# Substitutions in a minibinder against RecX

The target is the regulatory protein RecX from Gordonibacter.

Target sequence: QRGRGLLAREQASAALRARLAREGFAPEAADAAVDRALSCGLVDDARYAEVLVRSRLSQGRGAQGIAAELDALGIDASVVPGWPEEFAVDHESEVERALALLDRKPPRAKNRRDAAFRCLVQKGFGASVASTAARVWSEGEERQC

Starting binder: MRRLSREERDRILERFDERRHRRQQEGRREMFELFREAERDRRESGGGESSREERERRAERFLADLDRIIQRFQAEYQALREELVRELEDAR

Structure prediction before any mutation:
């Protein structure tokens, strides 16, 4: 079952450090290994961040959640060239992406607007985007009812 | 005396970038495999309380193996750069 298509070819330096700690390496040895990998370019946090951003956006995720993922790894999203202006993460673009996600995976609940809002927040959209998209989506789906 | 056209130079640079990228991917793959081997070796050592000396020896072997991977990658990268420089200088 172990396919090669989803094995990561990029690693964040913080994730590499955490992995070495789990393997029982002393902190000094883990730091030395990470520093060596960084200095030779086998690990590159800016490249990792760019791959993550593009992957999450292609999955329909919200920019707020993406930035939070990077922050948890100690990576400032600004290291990605052109972030945020070149990634279509302005409010209108985010609402469009959120609507597309809801159309693709409509929540099944009595209160459609509330369920859509919670779904979008879970997918990393900020509250303003999630509120707008949930309202637009739920109102657009009332054609038959 | 003849100088490379812009198009010829761009092709040489593109080929260099492709080879560099492939070498980087190979180096990352080797490093990832080393990490998996280290995890497997630790589990097969019993998983219980290893002595301080055993942990230090495993760390030393791991770092030595990582150094070997890095040195090979750096030597290969230097060879690629030298080849690139020669191709750009050989304005046939």
């Amino acid at each position: 079952q172990r396919g090669r298509g989803l094995l990561a070819r990029e690693q964040a330096s913080a994730a590499l450090r955490a992995r070495l700690a789990r393997e029982g390496f002393a902190p000094e040895a883990a730091d030395a290994a990470v520093d060596r990998a960084l200095s030779c370019g086998l690990v590159d946090d800016a490249r990792y961040a760019e791959v993550l951003v593009r992957s999450r956006l292609s999955q329909g995720r919200g920019a707020q959640g993406i930035a939070a993922e990077l922050d948890a790894l100690g990576i400032d999203a600004s290291v990605v060239p052109g972030w945020p202006e070149e990634f279509a993460v302005d409010h209108e673009s985010e609402v469009e992406r959120a609507l597309a996600l809801l159309d693709r995976k409509p929540p099944r609940a009595k209160n459609r607007r509330d369920a859509a809002f919670r779904c979008l927040v879970q997918k990393g959209f900020g509250a303003s985007v999630a509120s707008t998209a949930a309202r637009v989506w739920s109102e657009g789906e009332e054609r038959q009812c | 005396m003849r100088r490379l056209s812009r198009e010829e130079r761009d092709r040489i640079l593109e080929r260099f970038d492709e080879r560099r990228h492939r070498r980087q991917q190979e180096g990352r793959r080797e490093m990832f495999e080393l990490f998996r081997e280290a995890e497997r070796d630790r589990r097969e050592s019993g998983g219980g309380e290893s002595s301080r000396e055993e942990r230090e020896r495993r760390a030393e072997r791991f770092l030595a193996d990582l150094d070997r991977i890095i040195q090979r990658f750096q030597a290969e990268y230097q060879a690629l750069r030298e080849e690139l420089v020669r191709e750009l200088e050989d304005a046939r």

All structures and binding outcomes described here are computed predictions, not measurements.

## Round 1: R22D/Q24R/E39R

Would the binder be predicted to bind better or worse after R22D/Q24R/E39R?

Better, and this variant becomes the parent sequence, the base for further substitutions. In binder helix 1, Q24 only grazes target L42, whereas R24 forms a salt bridge with target E10 and a hydrogen bond to the G41 backbone. Binder position 39 gives up its salt bridge with target R19, and position 22 makes no steady contact either way. R24 plausibly helps, but its effect is not isolated.

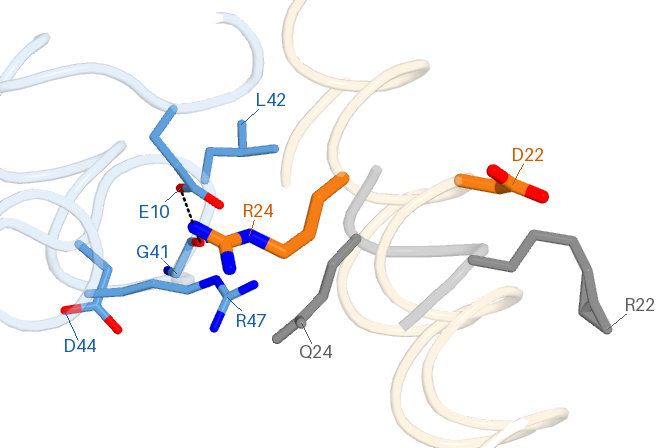
Q24R and R22D with target E10, G41, L42 and R47, showing old side chains in gray, new ones in orange and target residues in blue. In every panel, a dashed line is a polar contact in that particular model; the discussion ignores those that don't recur across predictions.

## Round 2: R24K/A59L/F62Y

Would you expect R24K/A59L/F62Y to loosen the binder's hold?

Yes, the predicted hold loosens, so the parent sequence stays. The shorter lysine loses arginine's bonds to target E10 and G41. In binder helix 2, positions 59 and 62 still meet target F25, but the more polar Y62 loses target L20. Either loss could contribute.

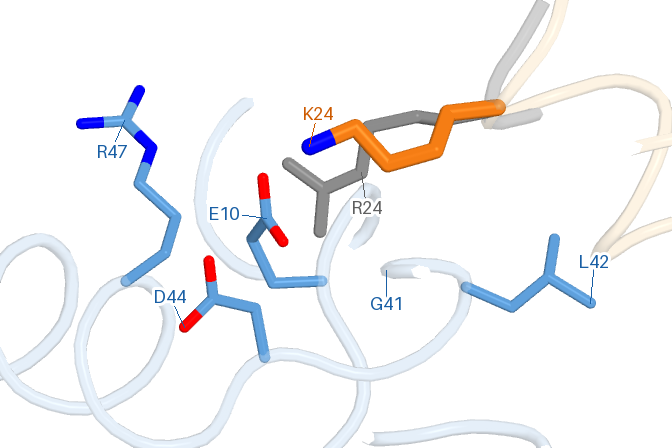
R24K with target E10, G41 and L42.

## Round 3: A38G

Say we engineer A38G into the binder. Gain, loss or no real change in predicted binding?

Gain, and A38G joins the parent sequence. Removing this helix 1 methyl group ends its contact with target F25, yet binder D22 and Q25 now bond to target R9, and binder R28 meets target Q11. The helix may settle differently, bringing its earlier turns against that target region.

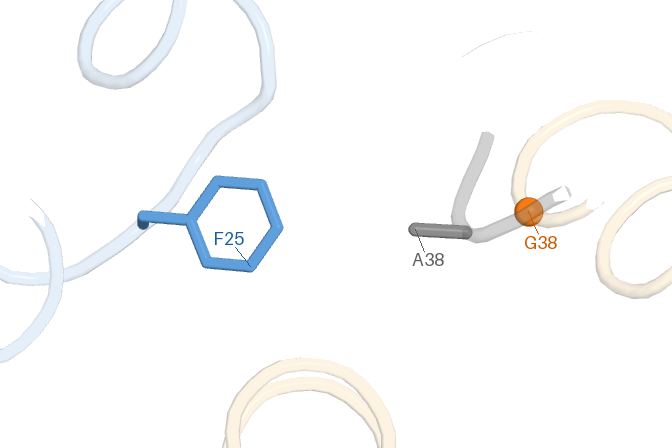
A38G with target F25.

## Round 4: R28K

Should R28K be avoided?

Yes, predicted binding drops, and R28 stays. This helix 1 arginine hydrogen-bonds to the target backbone at R9 and L42. Lysine keeps the R9 bond and pairs with target E10, but loses the L42 bond and the Q11 contact. Arginine's broad, hydrogen-bonding tip seems to matter beyond its charge.

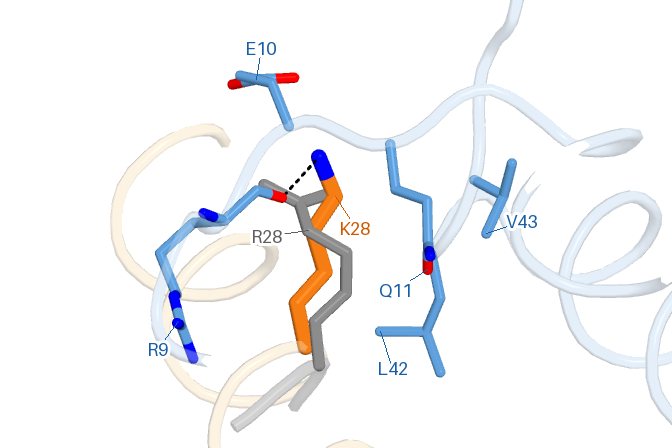
R28K with target R9, E10, Q11 and L42.

## Round 5: R24E/D67K/F73Y

Does R24E/D67K/F73Y render the modelled binder less effective?

Yes, far less effective in the prediction, and it is discarded. No reliable bound arrangement emerges, so the new contacts are unknown. In the parent sequence, binder D67 pairs with target R36, which lysine might repel. Binder R24 and F73 both rest against target L42, so that patch could suffer too.

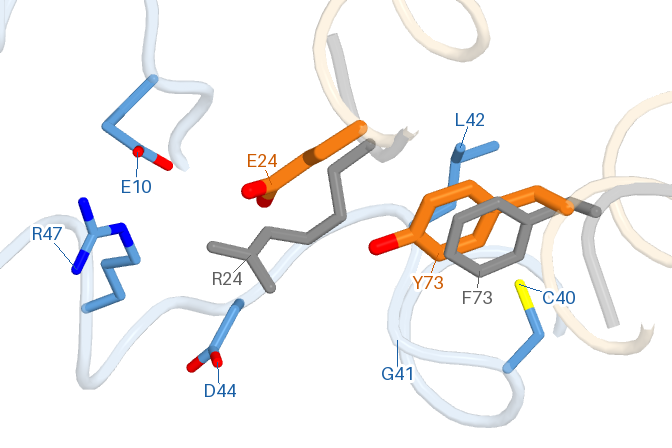
R24E and F73Y, laid onto the earlier design's pose, with target E10, C40, L42 and R47.

## Round 6: Q25E/Q74W

Would predicted binding be better or worse after Q25E/Q74W?

Far worse, apparently, so neither is kept. Binder E25 replaces a hydrogen bond to target R9 with salt bridges to R2 and R9, but binder D22 loses its own bridge to R9. In helix 2, bulky W74 lacks glutamine's contact with target C40. New salt bridges do not guarantee a better design.

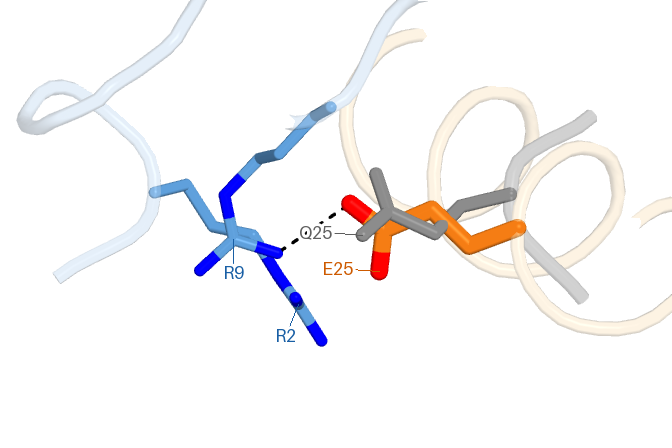
Q25E with target R2 and R9.

## Round 7: E18K/R24G/A59F

Would you expect E18K/R24G/A59F to weaken the binder's grip?

Yes, the predicted grip weakens sharply, and the parent sequence stands. The variant cannot be placed with confidence. Glycine removes the side chain that lies against target L42, while phenylalanine may crowd target F25, where binder A59 fits. Binder E18 has no steady contact to lose.

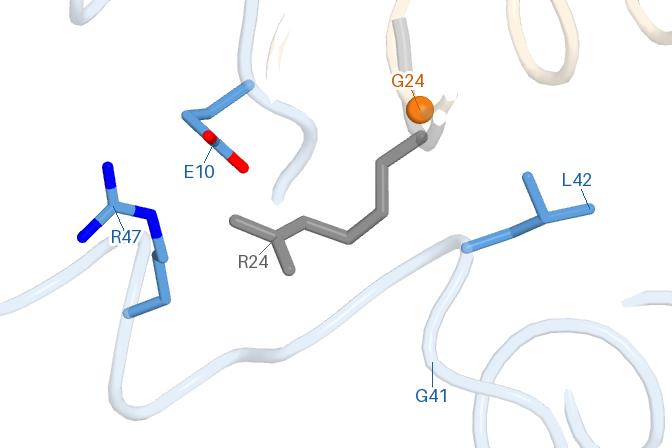
R24G with target E10, G41, L42 and R47.

## Round 8: R24K/L63E

Say we introduce R24K/L63E. Gain, loss or no real change?

A large predicted loss, with no trustworthy complex, so both are dropped. Binder L63 in helix 2 lies against target A33 and R36, and glutamate may bury a charge there. R24K also features in the setback of round 2, so the blame cannot be assigned to L63E alone.

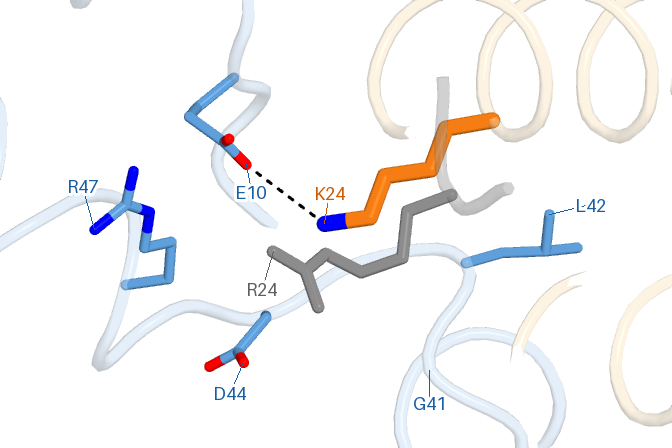
R24K with target E10, L42, D44 and R47.

## Round 9: D67E

Is D67E a substitution to avoid?

Yes, computed binding falls steeply, and D67 stays. Glutamate keeps the salt bridge to target R36 but no longer nestles against it. Farther away, binder Q25 and R58 lose hydrogen bonds to target R9 and E23, respectively. The extra methylene may shift the binder, suggesting that length matters even when charge is preserved.

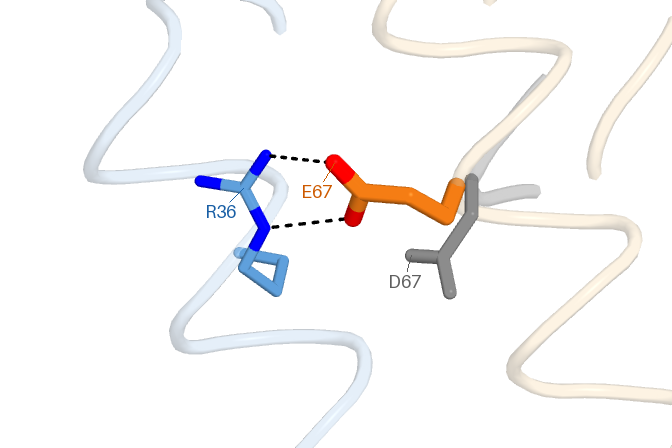
D67E with target R36.

## Round 10: F35Q/R58Y/Q74V

Does F35Q/R58Y/Q74V make the modelled binder less effective?

Yes, much less, with no dependable predicted placement, and it is set aside. Binder F35 in helix 1 lies among target R19, L20, E23 and F25, and polar glutamine probably replaces that ring poorly. The other substitutions also alter contacting residues: binder R58 bonds to the target E23 backbone, and binder Q74 touches target C40.

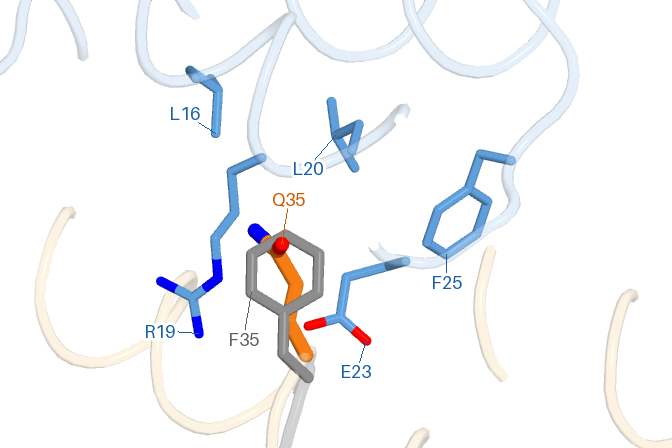
F35Q, laid onto the earlier design's pose, with target R19, L20, E23 and F25.

## Round 11: E18K/F35Y/R39Y

Would the binder be expected to bind better or worse after E18K/F35Y/R39Y?

Far worse, so the parent sequence is unchanged. Binder Y35 keeps phenylalanine's neighbours, and position 18 still lacks a steady contact. Binder Y39 touches target E23 but cannot form arginine's salt bridge, while binder R58 loses target E23 and F25. These losses, or a poorly accommodated hydroxyl on Y35, could be responsible.

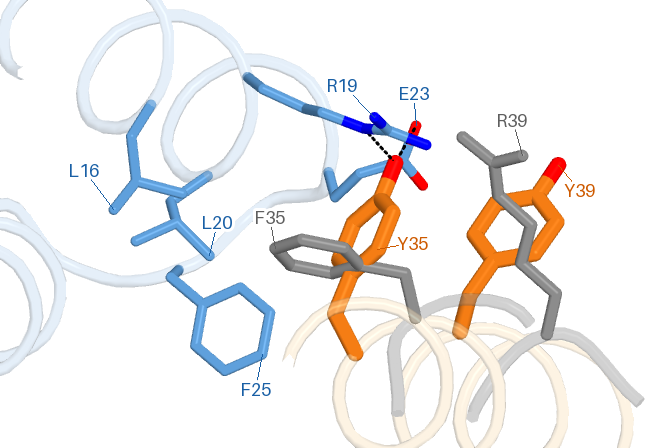
F35Y and R39Y with target R19, L20, E23 and F25.

## Round 12: R58K/L66I/F73Y

Would you expect R58K/L66I/F73Y to loosen the hold on RecX?

No, the predicted hold is about the same, and these helix 2 substitutions are not adopted. K58 loses target E23 and F25, I66 only brushes target A33, and Y73 keeps target L42 but loses C40 and G41. New contacts may compensate: binder M31 reaches target A37, and binder F32 reaches target L6 and L7.

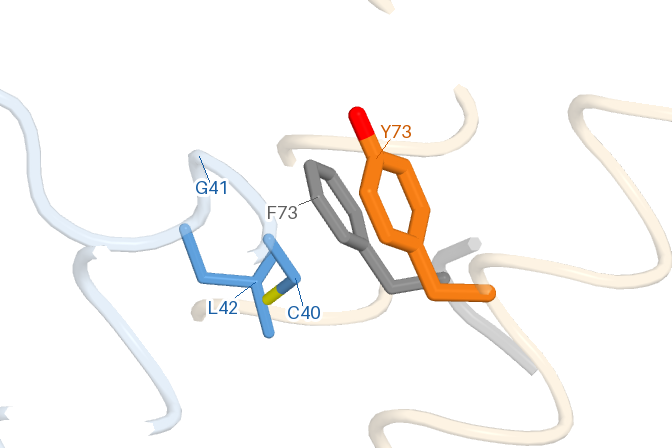
F73Y with target C40, G41 and L42.

## Round 13: D17S/R24E/M31F

Say we build in D17S/R24E/M31F. Gain, loss or no real change?

A large predicted loss, and none is retained. In helix 1, F31 keeps methionine's contact with target L16 and adds A37, L42 and V43. However, binder S17 and E24 make no steady contact, and binder D22 and Q25 let go of target R9. The added hydrophobic packing apparently cannot offset those losses.

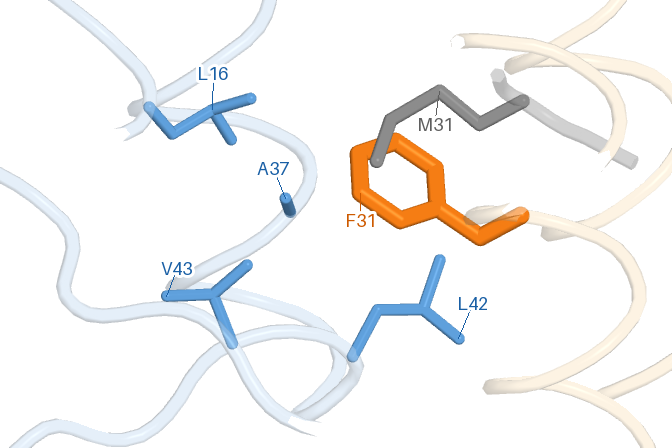
M31F with target L16, A37, L42 and V43.

## Round 14: F62Y/L63F/D67T

Should F62Y/L63F/D67T be avoided?

Yes, predicted binding drops greatly, and the parent sequence remains. Without a credible bound structure, only the old helix 2 contacts offer clues. The substitutions add a hydroxyl near target L20 and F25, add bulk near target A33, and remove the charge that pairs with target R36. Any of these might hurt.

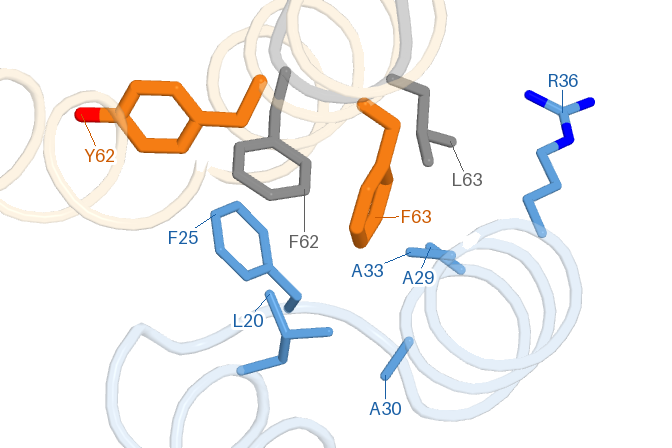
L63F and F62Y with target L20, F25, A33 and R36.

## Round 15: H21S/F32D

Does H21S/F32D render the modelled binder less effective?

No, it is predicted to be more effective, and both helix 1 substitutions enter the parent sequence. S21 preserves histidine's contact with target R9 and hydrogen bond to E10. Binder position 32 trades packing against target Q11, L16 and R19 for a salt bridge with R19. An acid plausibly suits that arginine, although neither substitution is tested alone.

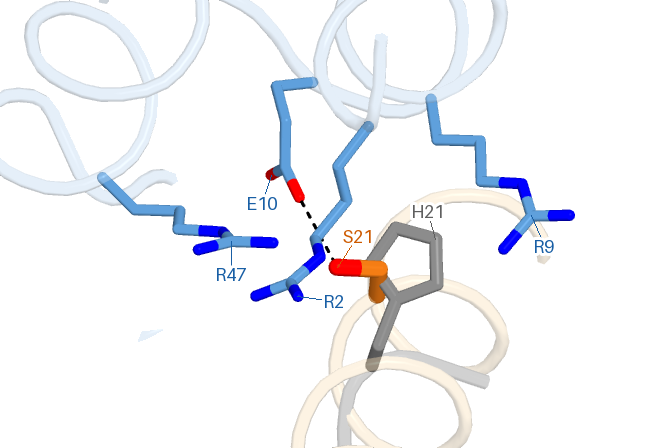
H21S with target R2, R9, E10 and R47.

## Round 16: D10A

Would computed binding be better or worse after D10A?

Neither, it should be similar, and the binder keeps D10. This position, early in helix 1, makes no steady target contact with either side chain, which probably explains the neutral result.

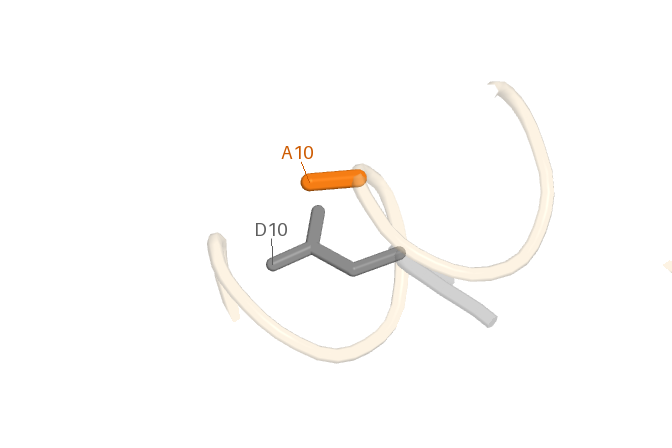
D10A, with no target residue close enough to draw.

## Round 17: G27A/S51T/R92S

Would you expect G27A/S51T/R92S to loosen the binder's hold?

No, the predicted hold tightens, and all three are carried forward. In helix 1, G27 only skims target L42, whereas alanine's methyl group rests against it and may also stabilize the helix. Binder S21 and Q25 gain hydrogen bonds to target R9, though S21 loses its bond to target E10. Binder loop positions 51 and 92 have no steady contacts before or after, making A27 the likeliest contributor, though an unproven one.

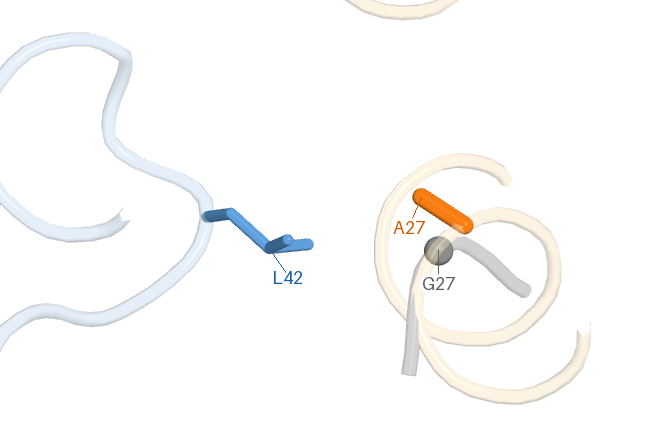
G27A with target L42.

## The resulting design

Round 17 gives the best design overall, predicted to bind far better than the start. It carries H21S/R22D/Q24R/G27A/F32D/A38G/E39R/S51T/R92S.

Final binder: MRRLSREERDRILERFDERRSDRRQEARREMDELFREGRRDRRESGGGESTREERERRAERFLADLDRIIQRFQAEYQALREELVRELEDAS

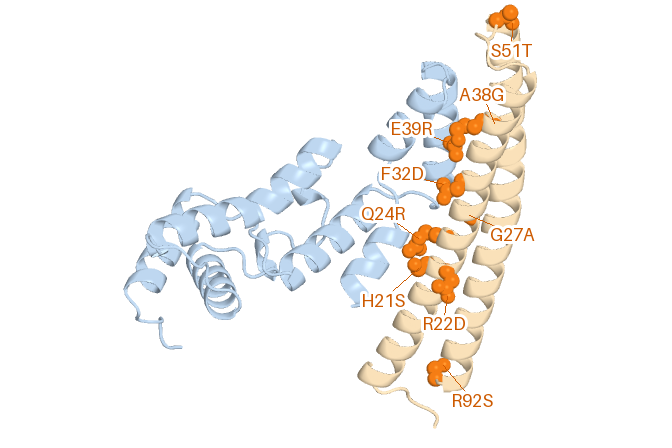
The whole final complex, with the target pale blue, the binder pale orange and side chains that differ from the start as orange spheres.

## What RecX wants from a binder

Along binder helix 1, the predictions favor polar partners for the target's charged residues: S21, D22 and Q25 for target R9, R24 for target E10, D32 for target R19, and R39 and R42 for target E23. They prefer arginine to lysine at binder position 28, where it bonds to the target backbone, and small residues at 27 and 38.

The favored hydrophobic face puts binder M31 and F35 against target L16, and binder A59 and F62 against target F25. Binder L63, L66, I70 and F73 extend it along the target from A33 to L42, with the short acid D67 paired to target R36.

The clearest substitutions to avoid are R28K and D67E, each predicted to harm binding on its own. Replacing binder R24, F35, A59, F62, L63 or Q74 also fares poorly, but that evidence comes only from combined substitutions.